# Designing a minibinder against the tail terminator

Our target is the tail terminator, with this sequence: MSTVTLAAQAIAKAALTGVPVSSIVTNDPARFVRITRIGGPRERFLDRARILVECYGSKPSGSPDTGWSETAATTLADAFQAASSGGPWAGLWVTDWSPDSLSDYANPDYPKHARFQFTGTLFVLRS

We start from this 68-residue minibinder: SLTSRYKRFISKLPPEDKKRFLRDVAIVLIERKKRGKITDEEIKDIAEELAPEITEEIYEEFRSLVFN

Co-folded model of the target and the binder:
């Protein structure tokens, strides 16, 4: 478990009230967010964590909800951009967000969900 | 503000940690400058705000990193 991952989850939970956010997903809820660290160097006082954020959405009918998934992803990207203006997040200070990419990319393991995902680097002060 | 957070953080550090902390801060500022999110004048203001917490040697090294 990464302290940056907890900070990223805190940011996401604040922006998407009532939506499950974790690094591990079970029970396939209709709407959920997965956050994982995919790289980035960790300096003595600065973590430059590259993270992947996946926004999964399905309709009650059991079909993909592209509209919700895209809205969720753009909402979270904006929240990460604004994170340094607030906090602390899970006890940590976010100093910057550097976005990388945003894509509509279905996950074949979740055929009933749309997935909009984005990557970026979350800059976090560590002691 | 973000500058005051840096200042509070650095004020508690021993001298060798202050040097490493500022190298880490420089990474953030250089990346922000490349993205057009901060100007050289804003970086200069941050450096001047941090100057009382550090030695002249550390200050000059920091300036070299961010303006190089």
């Amino acid at each position: 478990m990464s302290t940056v991952t907890l900070a990223a989850q805190a940011i996401a939970k604040a922006a998407l009230t009532g939506v499950p956010v974790s690094s591990i997903v079970t029970n396939d809820p209709a709407r959920f967010v997965r956050i994982t660290r995919i790289g980035g160097p960790r300096e003595r006082f600065l973590d430059r964590a590259r993270i992947l954020v996946e926004c999964y959405g399905s309709k009650p009918s059991g079909s993909p909800d592209t509209g919700w998934s895209e809205t969720a992803a753009t909402t979270l990207a904006d929240a990460f951009q604004a994170a340094s203006s607030g906090g602390p997040w899970a006890g940590l200070w976010v100093t910057d967000w550097s976005p990388d990419s945003l894509s509509d990319y279905a996950n074949p393991d979740y055929p009933k969900h749309a997935r909009f995902q984005f990557t970026g680097t979350l800059f976090v002060l560590r002691s | 503000s973000l500058t005051s957070r840096y200042k509070r953080f650095i004020s508690k550090l021993p001298p060798e940690d202050k040097k490493r902390f500022l190298r880490d801060v420089a990474i953030v500022l250089i990346e922000r400058k490349k993205r057009g999110k901060i100007t050289d004048e804003e970086i200069k203001d941050i450096a001047e705000e941090l100057a009382p917490e550090i030695t002249e040697e550390i200050y000059e090294e920091f300036r070299s990193l961010v303006f190089n």

Every structure and every judgment about binding that follows comes from computation, and none from experiment.

## Helix 2 and the target's loop and strands

Our first step is V28K. Carrying this mutation, the binder is predicted to bind worse than the starting design. Val28, on the binder's second helix, rests against the target's Leu46 and Phe123. With lysine there, no reliable pose emerges. A long, charged side chain probably fits poorly where a compact one meets two hydrophobic residues, so we keep valine.

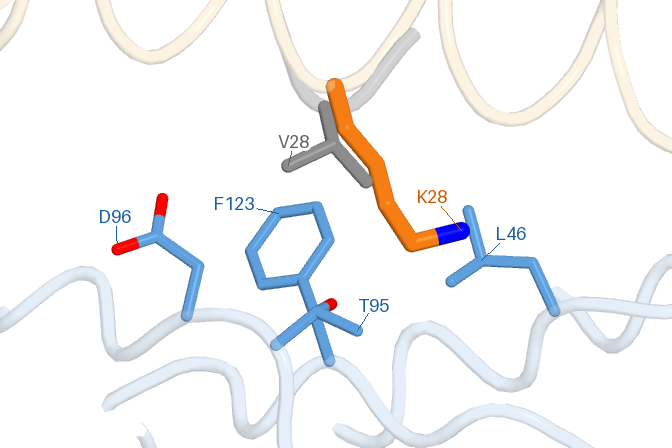
V28K is laid onto the earlier design's pose, with the old side chain in gray, the new one in orange, and the target's Leu46, Thr95, Asp96 and Phe123 in blue. These views use one predicted model apiece and draw its polar contacts as dashes; some don't hold up in repeat predictions, and the text doesn't count them.

Next comes D24Y, and its predicted binding outlook is negative. The binder's Asp24, also on helix 2, lies against the target's Glu43, Phe45 and Leu46, and hydrogen bonds to the backbone of the last two. Tyrosine removes a negative charge close to Glu43, but the variant cannot be placed with confidence. Those backbone bonds may matter more than the repulsion.

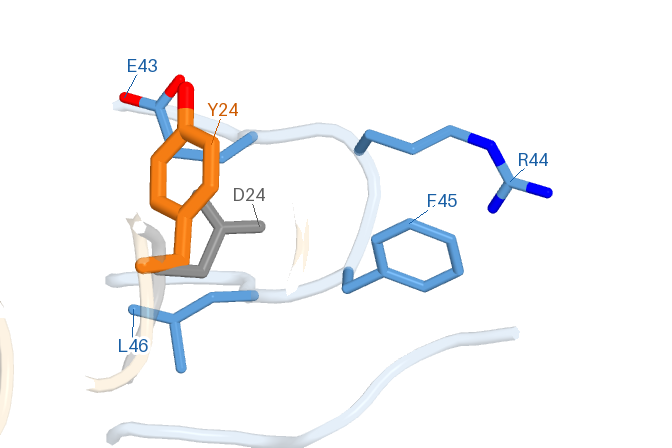
D24Y is overlaid on the earlier design's pose, beside the target's Glu43, Arg44, Phe45 and Leu46.

For the D24F variant, the computed verdict is an impaired binder. Phenylalanine's side chain has nothing with which to replace aspartate's hydrogen bonds to the target backbone. Again the pose is uncertain, so we cannot say where the ring goes, and the starting design remains the best so far.

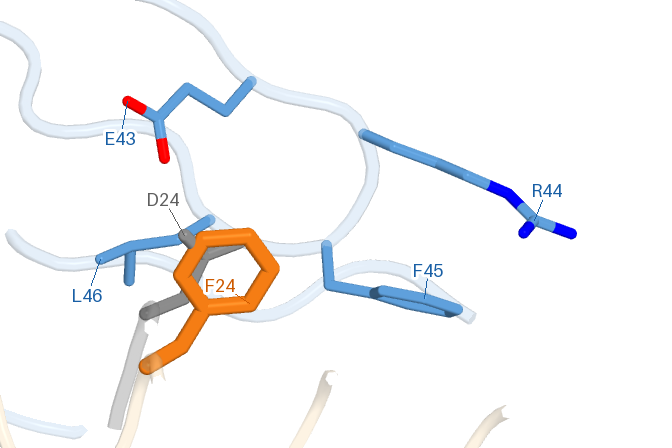
Here is D24F with the target's Glu43, Arg44, Phe45 and Leu46.

With R20Q, the binder is predicted to bind far better than the best design so far. On helix 2, arginine and glutamine both lean on the target's Arg44 and Phe45, but glutamine does so without bringing a positive charge up to Arg44. The binder's Asp24 also gains a hydrogen bond to the Arg44 backbone. Relief of repulsion plausibly lets this target loop settle against the helix. We carry R20Q forward.

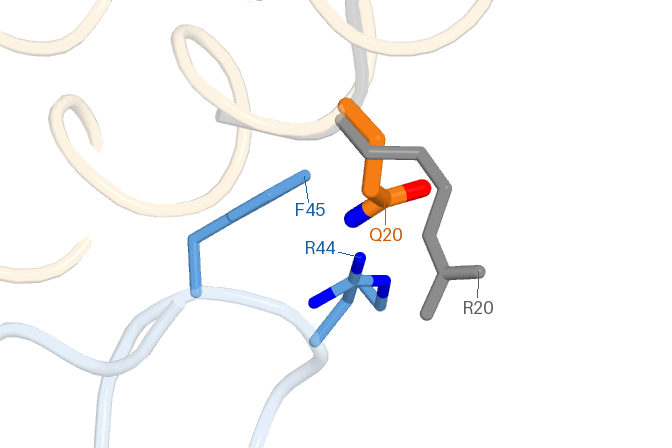
R20Q appears beside the target's Arg44 and Phe45.

On top of that we try E31S, and the modelled outlook for binding is positive. Further along helix 2, serine touches the target's Phe123, just as glutamate does. Elsewhere, the binder's Tyr6 gains a hydrogen bond to the target's Thr95, and its Val28 comes against that same threonine. A likely reason is that a small, neutral residue sits more comfortably near the target's acidic Asp96. We keep E31S too.

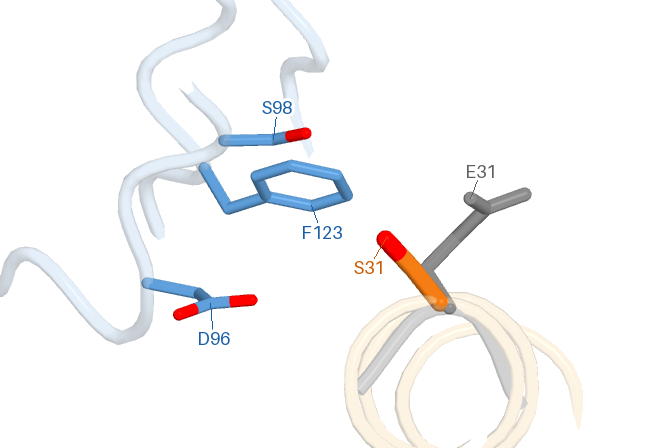
E31S is shown with the target's Asp96, Ser98 and Phe123.

Now take the D24E variant. The predicted verdict is a severely impaired binder. Glutamate stays close to the target's Glu43, keeps the backbone bonds to Arg44 and Phe45, and adds one to Leu46. The binder's Asp17 even gains a salt bridge to Arg44. However, its Tyr6 loses hold of the target's Thr95 and Leu125, and its Ile27 leaves Glu43. One extra methylene may shift the binder enough to spoil the fit elsewhere.

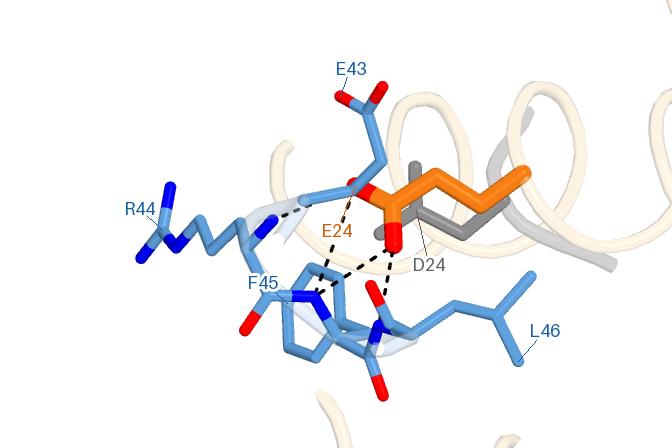
This view shows D24E among the target's Glu43, Arg44, Phe45 and Leu46.

## The two helices and the loop between them

We move to helix 1 for L2N. Carrying it, the binder is expected to bind worse than the best design so far. Leu2 rests on the target's Thr95, whereas asparagine only grazes Ser84. The binder's Tyr6 loses its hydrogen bond to Thr95, and its Val28 parts from the target's Thr95 and Asp96. Leucine's nonpolar bulk seems to help seat the binder on this strand.

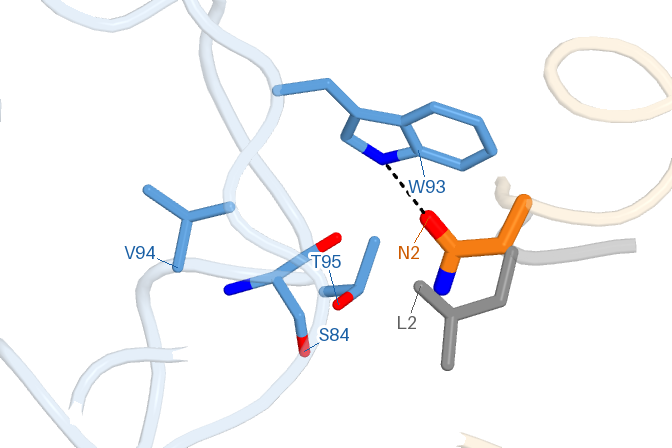
L2N is drawn with the target's Ser84, Trp93, Val94 and Thr95.

Back on helix 2, the predicted outlook for D24L is strongly negative. Leucine branches much as aspartate does, but its side chain cannot hydrogen bond to the backbone of the target's Arg44 and Phe45, and no dependable pose results. Taken together, the mutations here suggest that the position needs both polarity and a short reach.

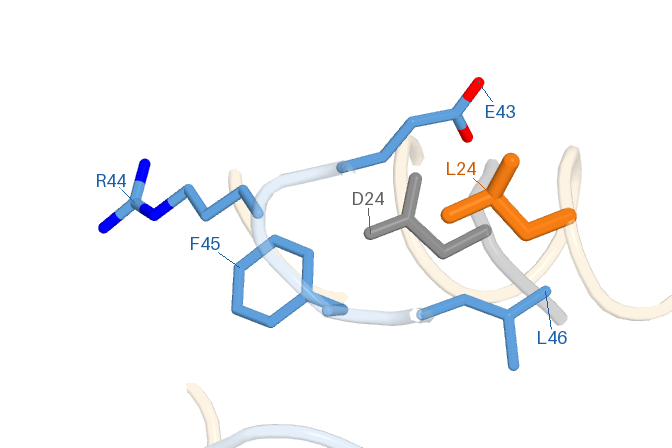
Here we see D24L and the target's Glu43, Arg44, Phe45 and Leu46.

The next step is F21L, and the computed verdict is a much weaker binder. Like Phe21, leucine reaches from helix 2 to the target's Phe45, so the local contact does not explain the drop. Further away, the binder's Arg5 and Tyr6 lose hydrogen bonds to the target while its Ser31 and Arg32 gain some. Perhaps the aromatic ring helps set how the two helices meet the surface.

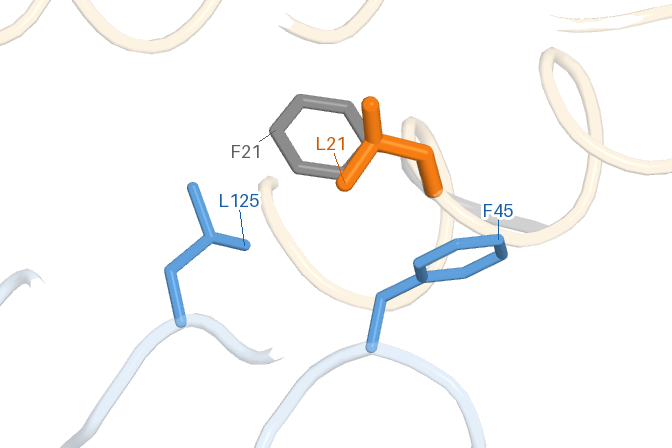
F21L appears with the target's Phe45 and Leu125.

Carrying R35F, the binder is predicted to bind less well than the best design so far. Arg35, on helix 2, forms a salt bridge with the target's Asp96 and hydrogen bonds to Ser98 and the backbone of Trp97. Phenylalanine gives all that up and merely brushes Ser98. The binder's Lys37 picks up a bond to the Trp97 backbone, apparently too little to compensate on such a polar patch.

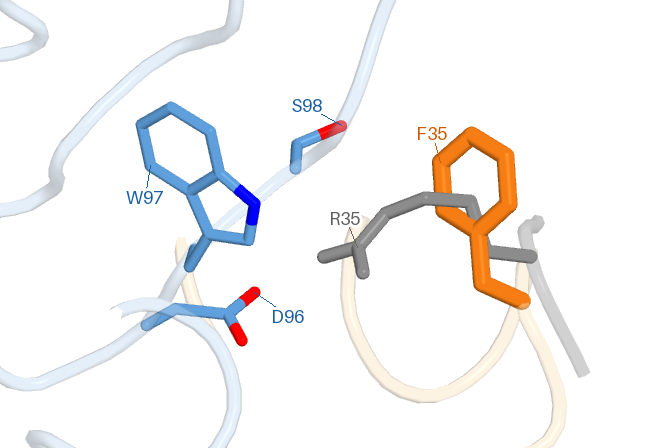
R35F is shown beside the target's Asp96, Trp97 and Ser98.

In the loop between the helices we try L13G, whose modelled binding outlook is sharply negative. Leu13 touches the target's Phe45, while glycine makes no lasting contact. The binder's Arg5 loses its backbone bonds to the target's Ser84 and Gly86, and its Tyr6 no longer packs against Thr95, although its Ser31 and Arg32 gain hydrogen bonds. Glycine's flexibility may loosen the loop and unsettle helix 1.

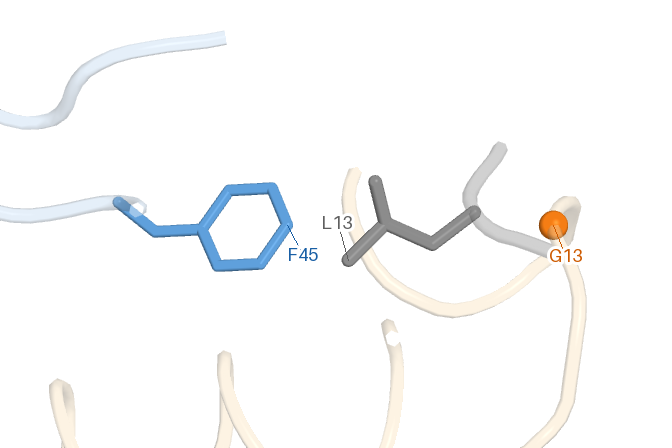
This close-up shows L13G and the target's Phe45.

## Helix 1 and the aromatic contacts

Consider the R5I variant. The predicted verdict is an improved binder. Arg5, on helix 1, hydrogen bonds to the backbone of the target's Ser84 and Gly86 and lies against Trp93. Isoleucine gives up those bonds and nestles against Ser85 and Trp93. The binder's Leu2 now reaches Ser85 as well, and its Arg8 and Phe9 close in on Trp93. A compact hydrophobic residue seems to let the helix gather around the tryptophan. R5I joins R20Q and E31S in the best design so far.

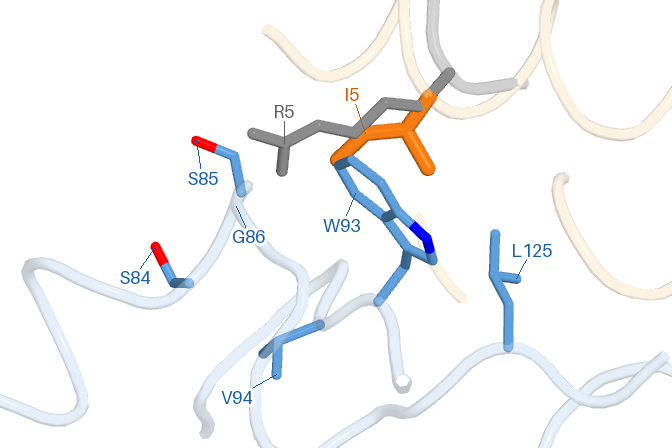
R5I is drawn among the target's Ser84, Ser85, Gly86, Trp93, Val94 and Leu125.

With Y6S, one position along, the binder is computed to bind worse than that design. Tyr6 hydrogen bonds to the target's Thr95 and lies across Thr95 and Leu125. Serine keeps a hydroxyl but holds no stable contact, presumably because it is too short. Other contacts go too, including the bond from the binder's Ser31 to the target's Asp96, and gains at the target's Leu46 and Arg126 do not appear to offset them.

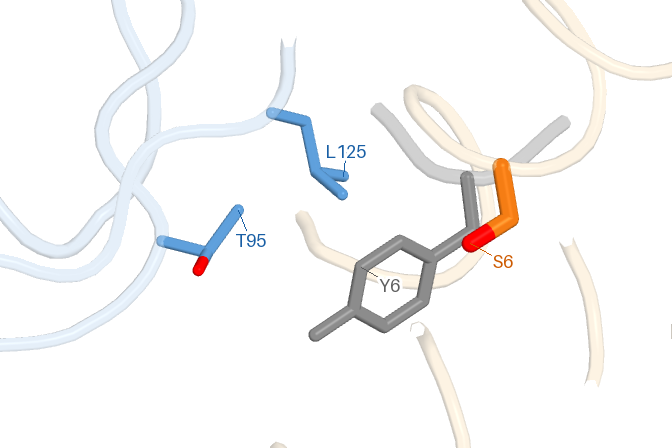
Here is Y6S with the target's Thr95 and Leu125.

For F21H, on helix 2, the predicted binding outlook is strongly negative. Phe21 meets the target's Phe45, but the histidine variant finds no convincing pose. Histidine keeps a ring but is smaller and more polar. Since leucine also fares badly here, the position probably needs phenylalanine's combination of size, flatness and hydrophobicity.

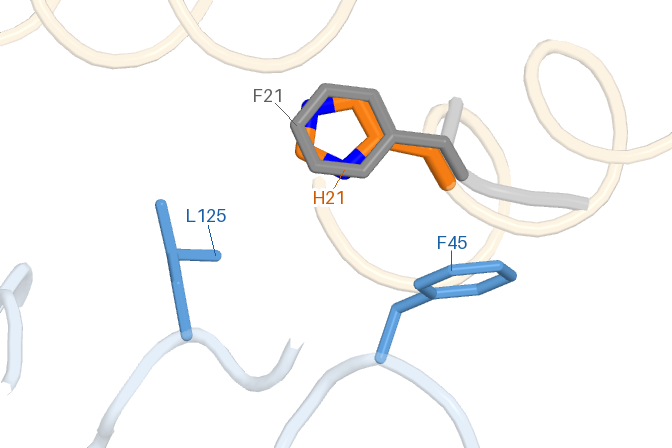
F21H is pictured beside the target's Phe45 and Leu125.

We return to helix 1 for the Y6F variant, and the computed verdict is an equivalent binder. Phenylalanine loses tyrosine's contacts with the target's Thr95 but stays on Leu125. Set beside serine, this suggests that the ring matters more than the hydroxyl. There may also be compensation, because the binder's Lys37 gains polar contacts with the target's Gln81, Ser84 and Asp96. We stay with tyrosine.

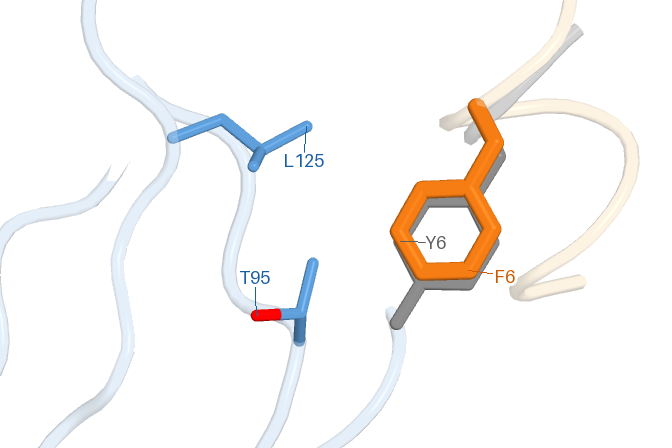
Y6F appears with the target's Thr95 and Leu125.

## Around the target's Leu46 and Phe45

Carrying V28I, the binder is expected to bind worse than the best design so far. By now the binder's Val28 touches the target's Leu46, Thr95 and Asp96, and isoleucine keeps only Leu46. The binder's Tyr6 also loses Thr95, although its Lys37 gains bonds to Asp96 and Trp97. Space seems tight here, and one added carbon may push the binder away from the threonine.

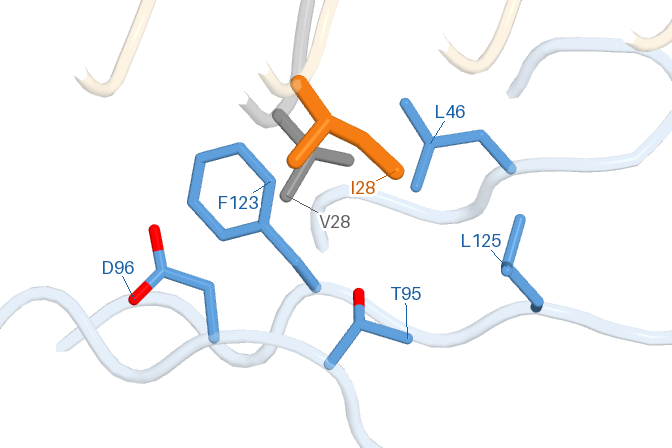
V28I is shown among the target's Leu46, Thr95, Asp96, Phe123 and Leu125.

At the same position, V28N has a predicted outlook that is about neutral. Asparagine trades valine's packing for hydrogen bonds to the target's Thr95 and Asp96 and a contact with Phe123. Meanwhile, the binder's Tyr6 and Ser31 lose their own bonds to Thr95 and Asp96. The exchange appears to break even, which suggests that a compact polar residue can also fit. Valine stays.

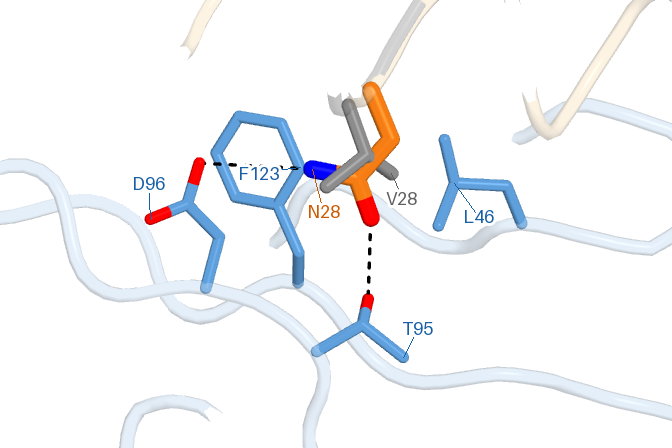
This view shows V28N with the target's Leu46, Thr95, Asp96 and Phe123.

Now take the L13A variant, in the binder's connecting loop. The modelled verdict is a comparable binder. Alanine gives up leucine's steady contact with the target's Phase45 at no evident cost. That suggests glycine's large penalty comes from its effect on the backbone more than from the missing contact. We keep leucine.

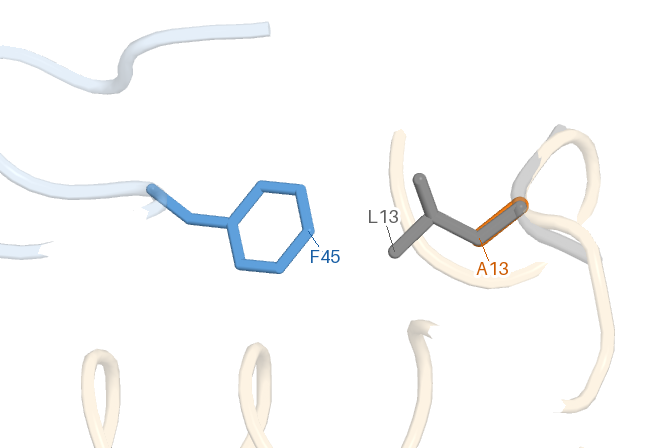
L13A is drawn beside the target's Phe45.

## The interface as a whole

The best design overall is R5I+R20Q+E31S, which is predicted to bind far better than the start and has a confidently modelled interface.

Here is its sequence: SLTSIYKRFISKLPPEDKKQFLRDVAIVLISRKKRGKITDEEIKDIAEELAPEITEEIYEEFRSLVFN

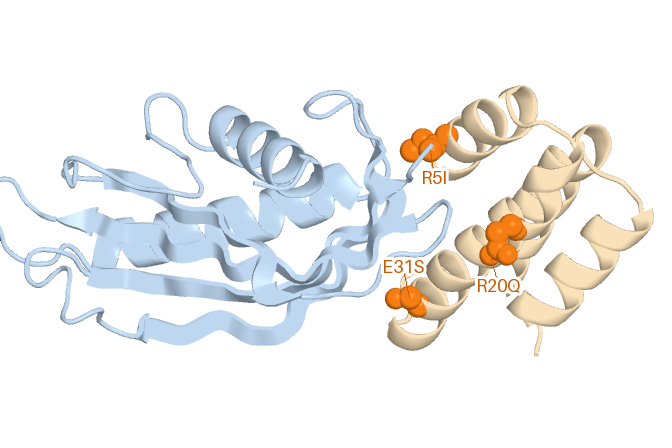
The whole final complex has the target in pale blue and the binder in pale orange, with the side chains that differ from the start as orange spheres.

So what does this target want? Along its stretch from Glu43 to Leu46, the predictions favor a binder with neutral glutamine at position 20, phenylalanine at 21 and aspartate at 24, where a short side chain bonds to the target backbone. They disfavor arginine facing the target's Arg44, leucine or histidine at 21, and longer or nonpolar residues at 24.

Around the target's Trp93, Thr95 and Leu125, they favor hydrophobic packing from the binder's first helix: leucine at 2, isoleucine at 5 and an aromatic ring at 6, with or without a hydroxyl. Small polar residues at 2 and 6 are best avoided. In the binder's loop, position 13 accepts leucine or alanine, but glycine is costly.

Near the target's Asp96, the predictions favor compact valine or asparagine at binder position 28 over isoleucine or lysine, and serine over glutamate at 31. At 35 they favor arginine, whose salt bridge and hydrogen bonds a nonpolar ring cannot supply.